# A nanobody against a bacterial monooxygenase, substitution by substitution

The starting design is a nanobody that sits against a bacterial antibiotic biosynthesis monooxygenase, with all three CDRs on a patch of helix, strand and loop.

Target sequence: MYGLIGKMRATRGQRDAMMDVLLASTGAMPGCLSYIIATDPADADAIWVTEVWTDQASHKASLQLPEVQAAIAKARPIIAGFEFQVETHPVGGFGLPAPEKGS

Starting design: QVQLVETGGGLVQPGGSLRLSCTASGFTSNTIWLNWVRQAPGKGLEWLSSIFLASNYITYADSVKGRFTISRDNAKNTLYLQMNSLQPDDTAVYFCAREVRSEDGDTRYYWGQGTQVTVSS

Predicted starting complex, target first:
């Protein structure tokens, strides 16, 4: 599994609008196993996005989806920064498929 | 402050190709979009392409779609513009621009010095 954890900042007063745009684009995305959008309790302008995908290729392919492209276009004028972006290799967890066993 | 340097311009015949490079000294948390823009002699600025640095999502102006390709090398802090099928009306100074959105929603662009592209038979 391919994971991403990121922190983005909205322009002042626009965090709710950015969350609405992102939430509207969380429909069916092939290969997306989890897509969580959260507020930062210490920063009124910041959101966190936590993603789990079957593989990196599915994440790259999602950027070609019209709904994802439309969401990015709507968010562009209100994104003021991103401070944090890390890749993870999720191994499982509640709400995710069980990892395949080797041998 | 991030410093941008464009390279790779030059003289090319119609139908030719060039690859431009834009090297940054480093990106900050407010570096969200990188853009290619150009200015033809006696004309205003024309936006060509953008890349969203968090996901590598890319957009193009219709005038260059299919001919120009933006790409990036994060390890080198470098943005590329591959330009194919160049024509005389592509003659311009090409700029790499860092798009910064303030907390108040104001947009500022920070540009390099530009690189000259001349397409002439």
């Amino acid at each position: 599994m391919y994971g991403l954890i990121g922190k983005m900042r909205a322009t002042r007063g626009q965090r709710d609008a950015m969350m609405d745009v992102l939430l509207a684009s969380t429909g069916a995305m092939p290969g997306c196993l989890s897509y969580i959008i959260a507020t930062d309790p210490a920063d009124a302008d910041a959101i966190w996005v936590t993603e789990v995908w079957t593989d990196q290729a599915s994440h790259k392919a999602s950027l070609q989806l019209p709904e994802v492209q439309a969401a990015i276009a709507k968010a562009r004028p209100i994104i003021a920064g991103f401070e944090f972006q890390v890749e993870t290799h999720p191994v499982g967890g509640f709400g995710l498929p069980a990892p395949e066993k080797g041998s | 402050q991030v410093q941008l340097v464009e390279t790779g311009g030059g003289l090319v015949q119609p139908g030719g190709s060039l690859r431009l490079s834009c090297t940054a000294s480093g990106f900050t948390s407010n570096t969200i979009w990188l853009n290619w823009v150009r200015q033809a002699p006696g004309k205003g600025l024309e936006w060509l392409s953008s890349i969203f640095l968090a996901s590598n999502y890319i957009t193009y102006a219709d005038s260059v779609k299919g001919r120009f390709t933006i790409s990036r090398d994060n390890a080198k802090n470098t943005l590329y513009l591959q330009m194919n099928s160049l024509q005389p009306d592509d003659t311009a100074v090409y700029f790499c621009a860092r798009e910064v959105r303030s907390e108040d929603g104001d947009t500022r662009y920070y540009w390099g010095q530009g690189t000259q592209v001349t397409v002439s038979s």

Numbering runs sequentially along each chain, without an antibody scheme. CDR1 lies along target residues I79 to F82, CDR2 spans from the target's Q85 to its L63 and I72, and CDR3 reaches its R12. The target's R76 is surrounded by the binder's W33, N35, S50 and E99.

Nothing here is measured; every structure and every effect on binding is predicted. Each mutant is built on the best design so far and compared with it.

## Y57E

The binder's Y57, in CDR2, rests against the target's helical residues Q69 and I72. The model says Y57E greatly weakens the interface, and it cannot place the mutant reliably. A charged carboxylate is probably a poor replacement for a ring covering isoleucine, and Y57 stays.

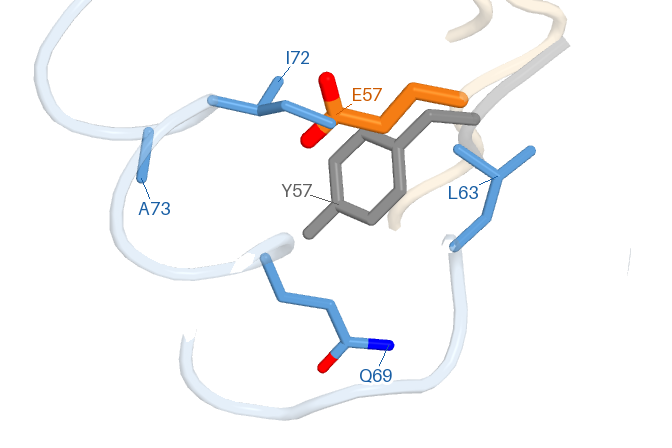
Y57E laid onto the earlier pose near L63, Q69 and I72, with the old side chain gray, the new one orange and target residues blue. Here and below, any dashes link polar atoms that lie close in one sampled model; the description keeps to bonds found in a majority of the models.

## S29G/S55A

Consider S29G/S55A: the binder's S29 makes a backbone hydrogen bond with target F82, and its S55 touches target L63. Relative to the starting design, predicted affinity is much lower, and no dependable pose emerges. Glycine may loosen CDR1 and alanine removes a hydroxyl, but their effects cannot be separated.

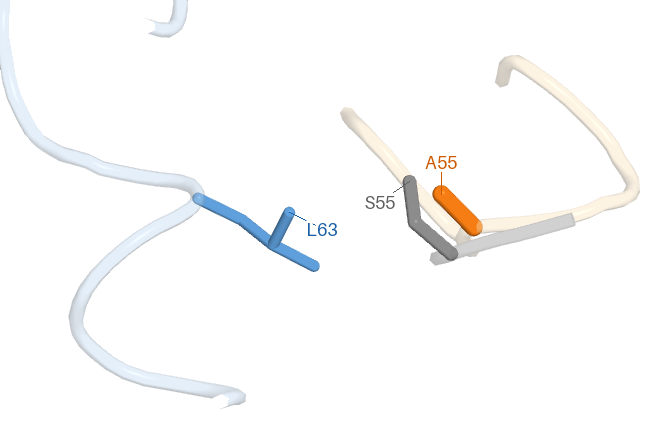
S55A beside the target's L63.

## E103R

In CDR3, E103 holds target R12 through a salt bridge and a backbone hydrogen bond, but lies near the like-charged target D45. The bottom line on E103R is essentially unchanged predicted binding. Arginine keeps the backbone bond and pairs with D45, while lying against the target's positive R9. One attraction and one repulsion seem to be traded for another such pair. E103 is retained.

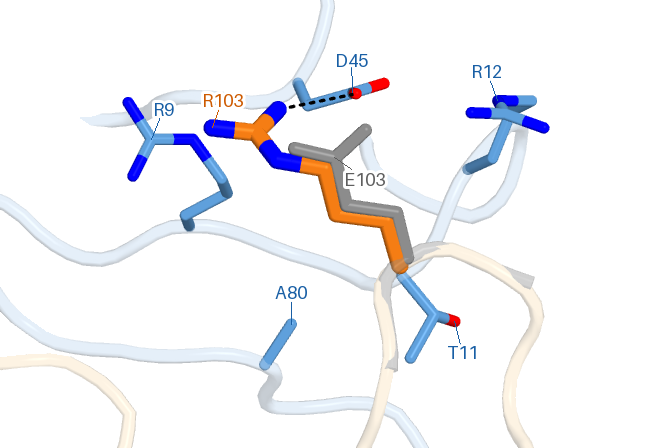
E103R among the target's R9, R12 and D45.

## W33I/R101F

The binder's W33 leans on target I72 and R76. Its R101 contacts target T11, P77 and I79 and hydrogen bonds to the backbone of R76 and P77. According to the model, W33I/R101F severely weakens the interface. There is no trustworthy structure to inspect, and either the lost indole surface or the lost hydrogen bonds could be responsible.

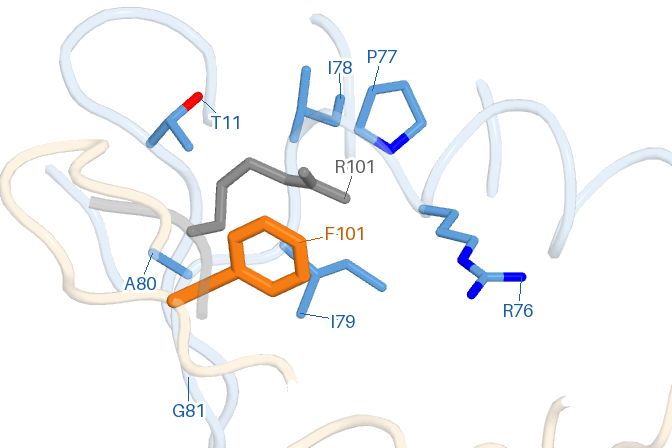
R101F laid onto the earlier pose, near target T11, R76, P77 and I79.

## N56Q/E103W

Take N56Q/E103W, where the binder's N56 only grazes target L63 and its E103 pairs with target R12. Computed affinity falls far below that of the starting design, and the binding mode becomes uncertain. Since arginine is tolerated at 103, loss of the negative charge alone is an unlikely explanation. Tryptophan's bulk or the longer side chain at 56 may be at fault.

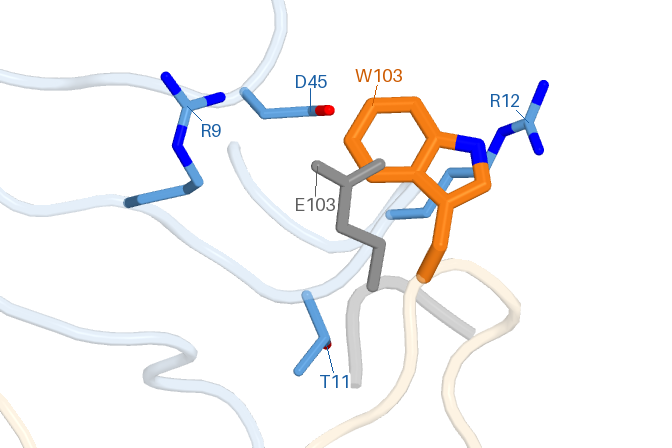
E103W near the target's R9, R12 and D45.

## S55Y

The binder's small S55 contacts only L63 on the target. For S55Y, the upshot is improved predicted binding. The tyrosine reaches target L4 and H59 and hydrogen bonds to target E51. It appears to span a space between strand and helix that serine cannot, with a polar tip suited to the carboxylate there. This mutant becomes the best design so far.

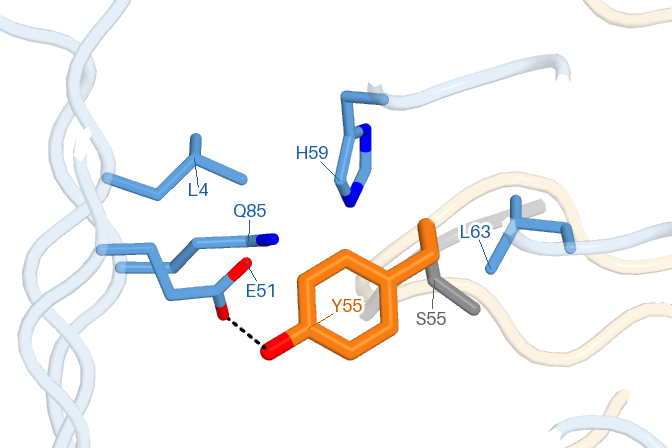
S55Y with the target's L4, E51, H59 and L63.

## R101Y

With Y55 in place, the binder's R101 still lies against target T11, P77 and I79 and bonds to the backbone of R76 and P77. The model has R101Y weakening the interface drastically, leaving no credible placement. A rigid ring probably cannot present a hydrogen bond donor to those carbonyls as arginine does.

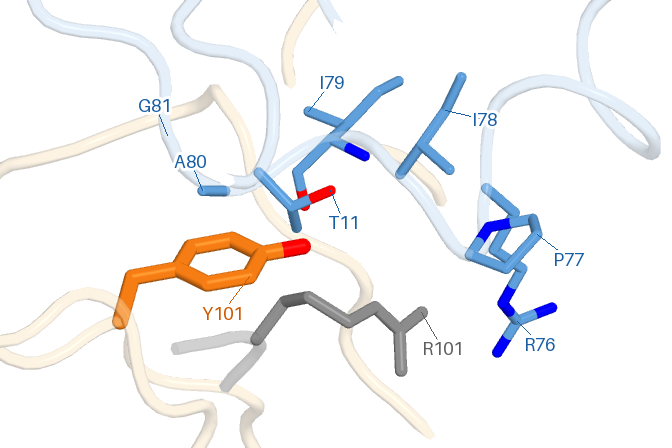
R101Y laid onto the earlier pose, beside target T11 and R76 through G81.

## G105Y

Consider G105Y, at a CDR3 glycine that just brushes target T11. Against the best design so far, predicted affinity drops steeply, and the complex is poorly defined. There may be no room for a ring, or the loop may need a backbone conformation that favors glycine.

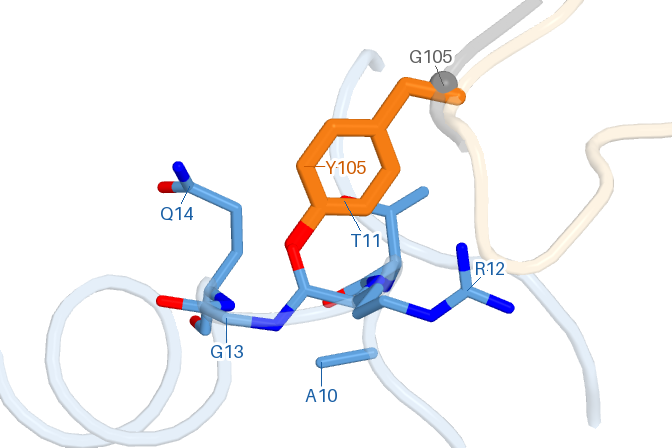
G105Y laid onto the earlier pose, beside target residues A10 through Q14.

## S29N/R101G

The binder's S29 now touches target E83 besides bonding to F82, while its R101 grips the target backbone at R76 and P77. S29N/R101G comes out with much poorer predicted binding and no settled pose. Glycine has no side chain to make arginine's hydrogen bonds, a plausible cost, although S29N may contribute.

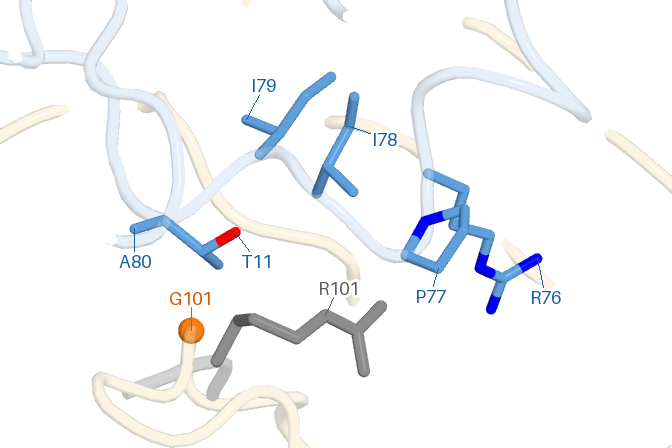
R101G laid onto the earlier pose, near target R76, P77 and I79.

## E103Q/G105T

Both CDR3 positions face one target loop, E103 pairing with its R12 and G105 skimming its T11. The model says E103Q/G105T greatly weakens the interface, with no reliable geometry. Glutamine cannot form a salt bridge, and branched threonine could strain the binder's loop, but neither is tested alone.

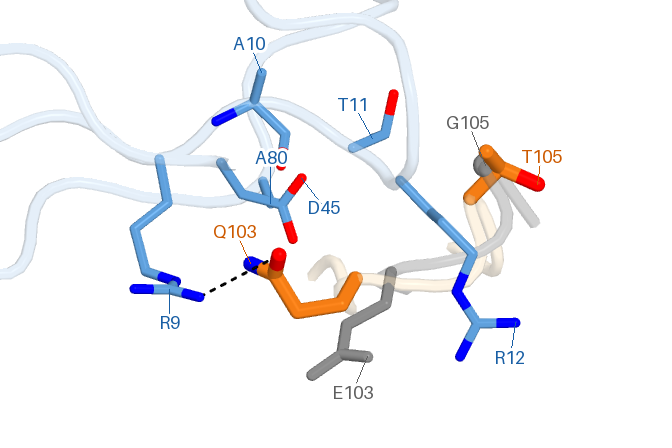
E103Q/G105T near the target's R9, T11, R12 and D45.

## Y55N/E99W

Now take Y55N/E99W. The binder's Y55 engages target L4, H59 and E51, and its E99 forms a salt bridge with target R76. Expected affinity is far lower than for the best design so far, and the nanobody cannot be placed with confidence. Giving up either the tyrosine's reach or the charge partner of R76 could explain that.

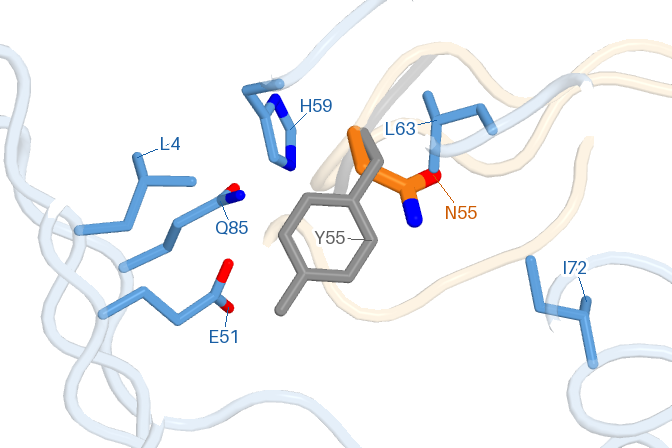
Y55N laid onto the earlier pose, among target L4, E51, H59 and L63.

## R101N

The binder's R101 bonds to the target backbone at R76 and P77, but also brings its positive charge close to R76. The bottom line on R101N is better predicted binding. Asparagine hydrogen bonds to the backbone of target R76 and I79 and stays against P77, giving up the T11 contact. The likely benefit is that it satisfies the backbone without the repulsion. N101 is carried forward with Y55.

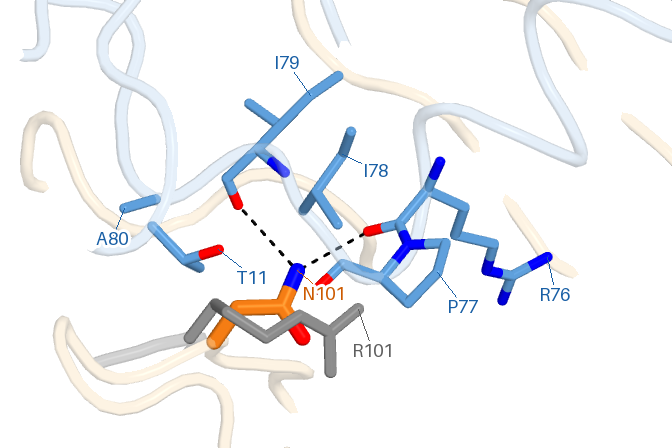
R101N beside the target's R76, P77 and I79.

## F52Y

In CDR2, F52 nestles against the target's hydrophobic I79 and F82. In the model, F52Y weakens the interface. The tyrosine makes only glancing contact with target M8 and F82, suggesting that the added hydroxyl fits poorly in this greasy spot and displaces the ring. F52 stays.

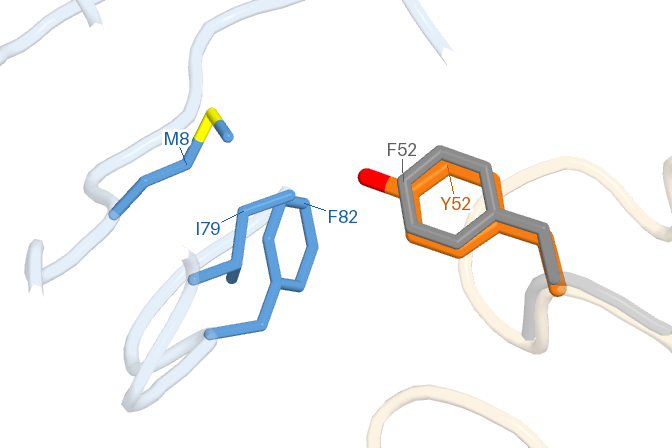
F52Y with the target's M8, I79 and F82.

## F52Y/N101W

Consider F52Y/N101W, which changes the binder's ring against target I79 and F82 along with its amide bonded to the target backbone at R76 and I79. Predicted affinity is lowered sharply, and no convincing pose remains. The loss exceeds that of F52Y alone, so tryptophan probably adds harm, much as tyrosine is unfavorable at 101.

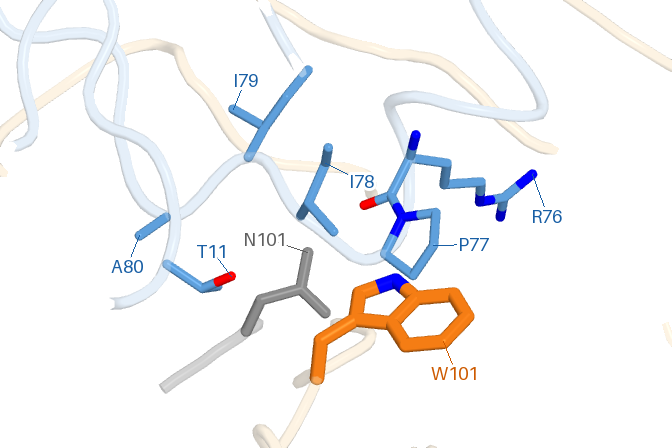
N101W laid onto the earlier pose, near target R76, P77 and I79.

## I32E

The binder's I32, in CDR1, covers target I79, G81 and F82. The verdict on I32E is much poorer predicted binding. Glutamate finds no lasting contact. Although the binder's T31 now touches target F82, its S29 loses both the F82 backbone bond and the E83 contact, and its F52 leaves I79. A charge on this nonpolar patch seems to unsettle the neighboring contacts too.

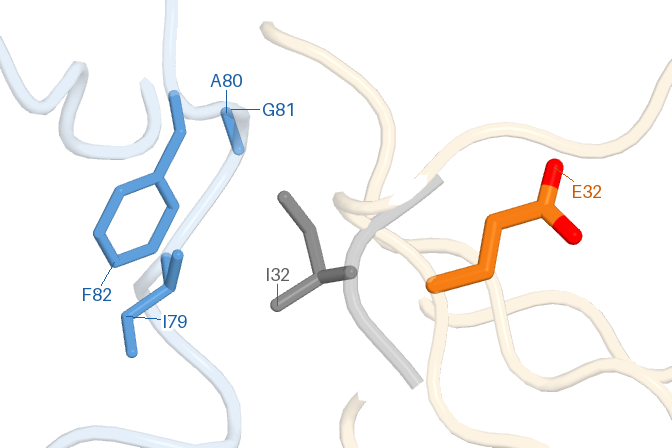
I32E beside target residues I79 through F82.

## S50T/A54F

The binder's S50 hydrogen bonds to target R76, while its A54 touches target F82 and bonds through its backbone to Q85. The model says S50T/A54F strengthens the interface. Both hydrogen bonds persist, and F54 spreads across target G6, M8, F82 and Q85.

Nearby, the binder's F52 trades target F82 for I72, its L53 picks up F82, and its Y55 settles against E51. The binder's S29 and W33 lose target E83 and I72, respectively. A ring filling the space over the target's G6 is an appealing explanation, but threonine's share is not isolated. Both substitutions join the best design so far.

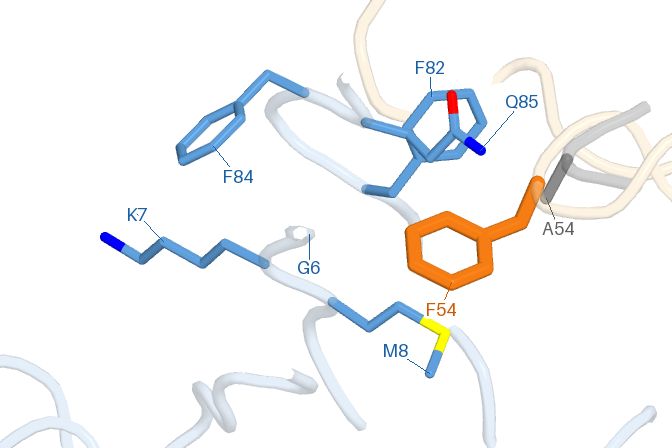
A54F with the target's G6, M8, F82 and Q85.

## W33S/N101R

Take W33S/N101R: the binder's W33 lies against target R76, and its N101 bonds to the backbone of R76 and I79. Relative to the best design so far, computed affinity is much lower. S33 hardly reaches R76, the binder's T50 loses its bond to that residue, and its I32 slips from target G81 and F82 to A80. R101 does bond to the target backbone, but it reverses a favorable substitution, and removing the indole probably compounds the cost.

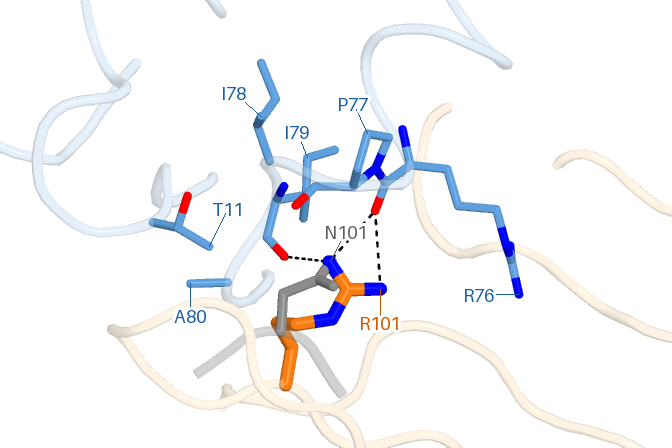
N101R near the target's R76, P77, I79 and A80.

## Y55S

The binder's Y55 now contacts target L4, H59 and L63 and hydrogen bonds to E51. The bottom line on Y55S is far poorer predicted binding. Serine makes no consistent contact, though the binder's N56 picks up L63. The binder's S29 loses its bond to target F82, and its F52 and F54 lose target I79 and G6, respectively. Tyrosine thus seems to help seat the wider interface, and it is kept.

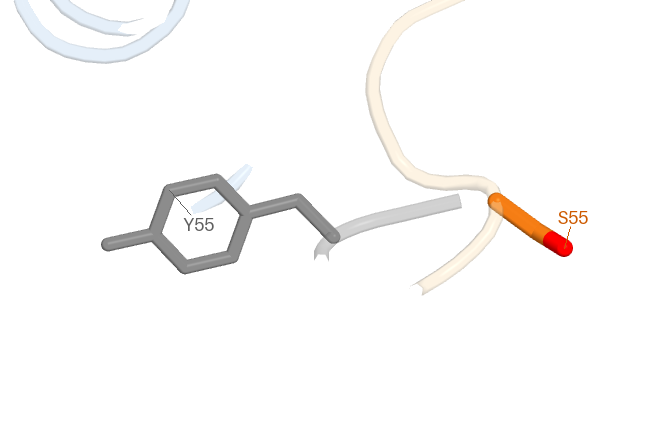
Y55S, with the earlier binder laid onto the new pose.

## S50T/A54F/S55Y/R101N and what the target wants

The best design overall carries S50T/A54F/S55Y/R101N. Its predicted binding is far better than that of the start, with moderate confidence in the modelled interface.

Final design: QVQLVETGGGLVQPGGSLRLSCTASGFTSNTIWLNWVRQAPGKGLEWLSTIFLFYNYITYADSVKGRFTISRDNAKNTLYLQMNSLQPDDTAVYFCAREVNSEDGDTRYYWGQGTQVTVSS

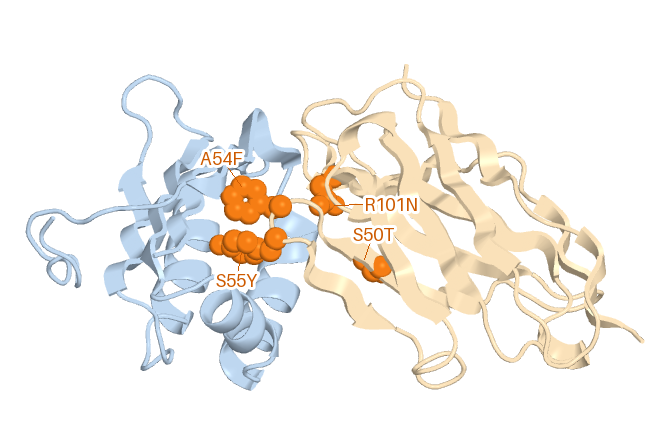
The whole final complex, with the target pale blue, the binder pale orange and the side chains of S50T/A54F/S55Y/R101N as orange spheres.

The predictions favor an aromatic CDR2. Tyrosine at 55 has the clearest support, reaching target L4, H59 and L63 while bonding to E51. Tyrosine at 57 suits the target helix at Q69 and I72, and phenylalanine at 52 suits target I72 and I79. Phenylalanine at 54, favored together with threonine at 50, covers the target's strands. In CDR1, a hydrophobic residue at 32 appears to support the backbone bond from S29 to target F82.

Around the target's R76, the favored design keeps tryptophan at 33, hydrogen bonding side chains at 35 and 50, and an acid at 99, though none is varied alone. At 101, a compact, neutral amide that bonds to the target backbone fares best. Acids at 103 and 104 meet target R12, although 103 also accepts arginine.

The predictions argue against acids at 32 or 57, a hydroxyl on the ring at 52, serine at 55, and aromatic bulk at 101 or in place of the glycine at 105.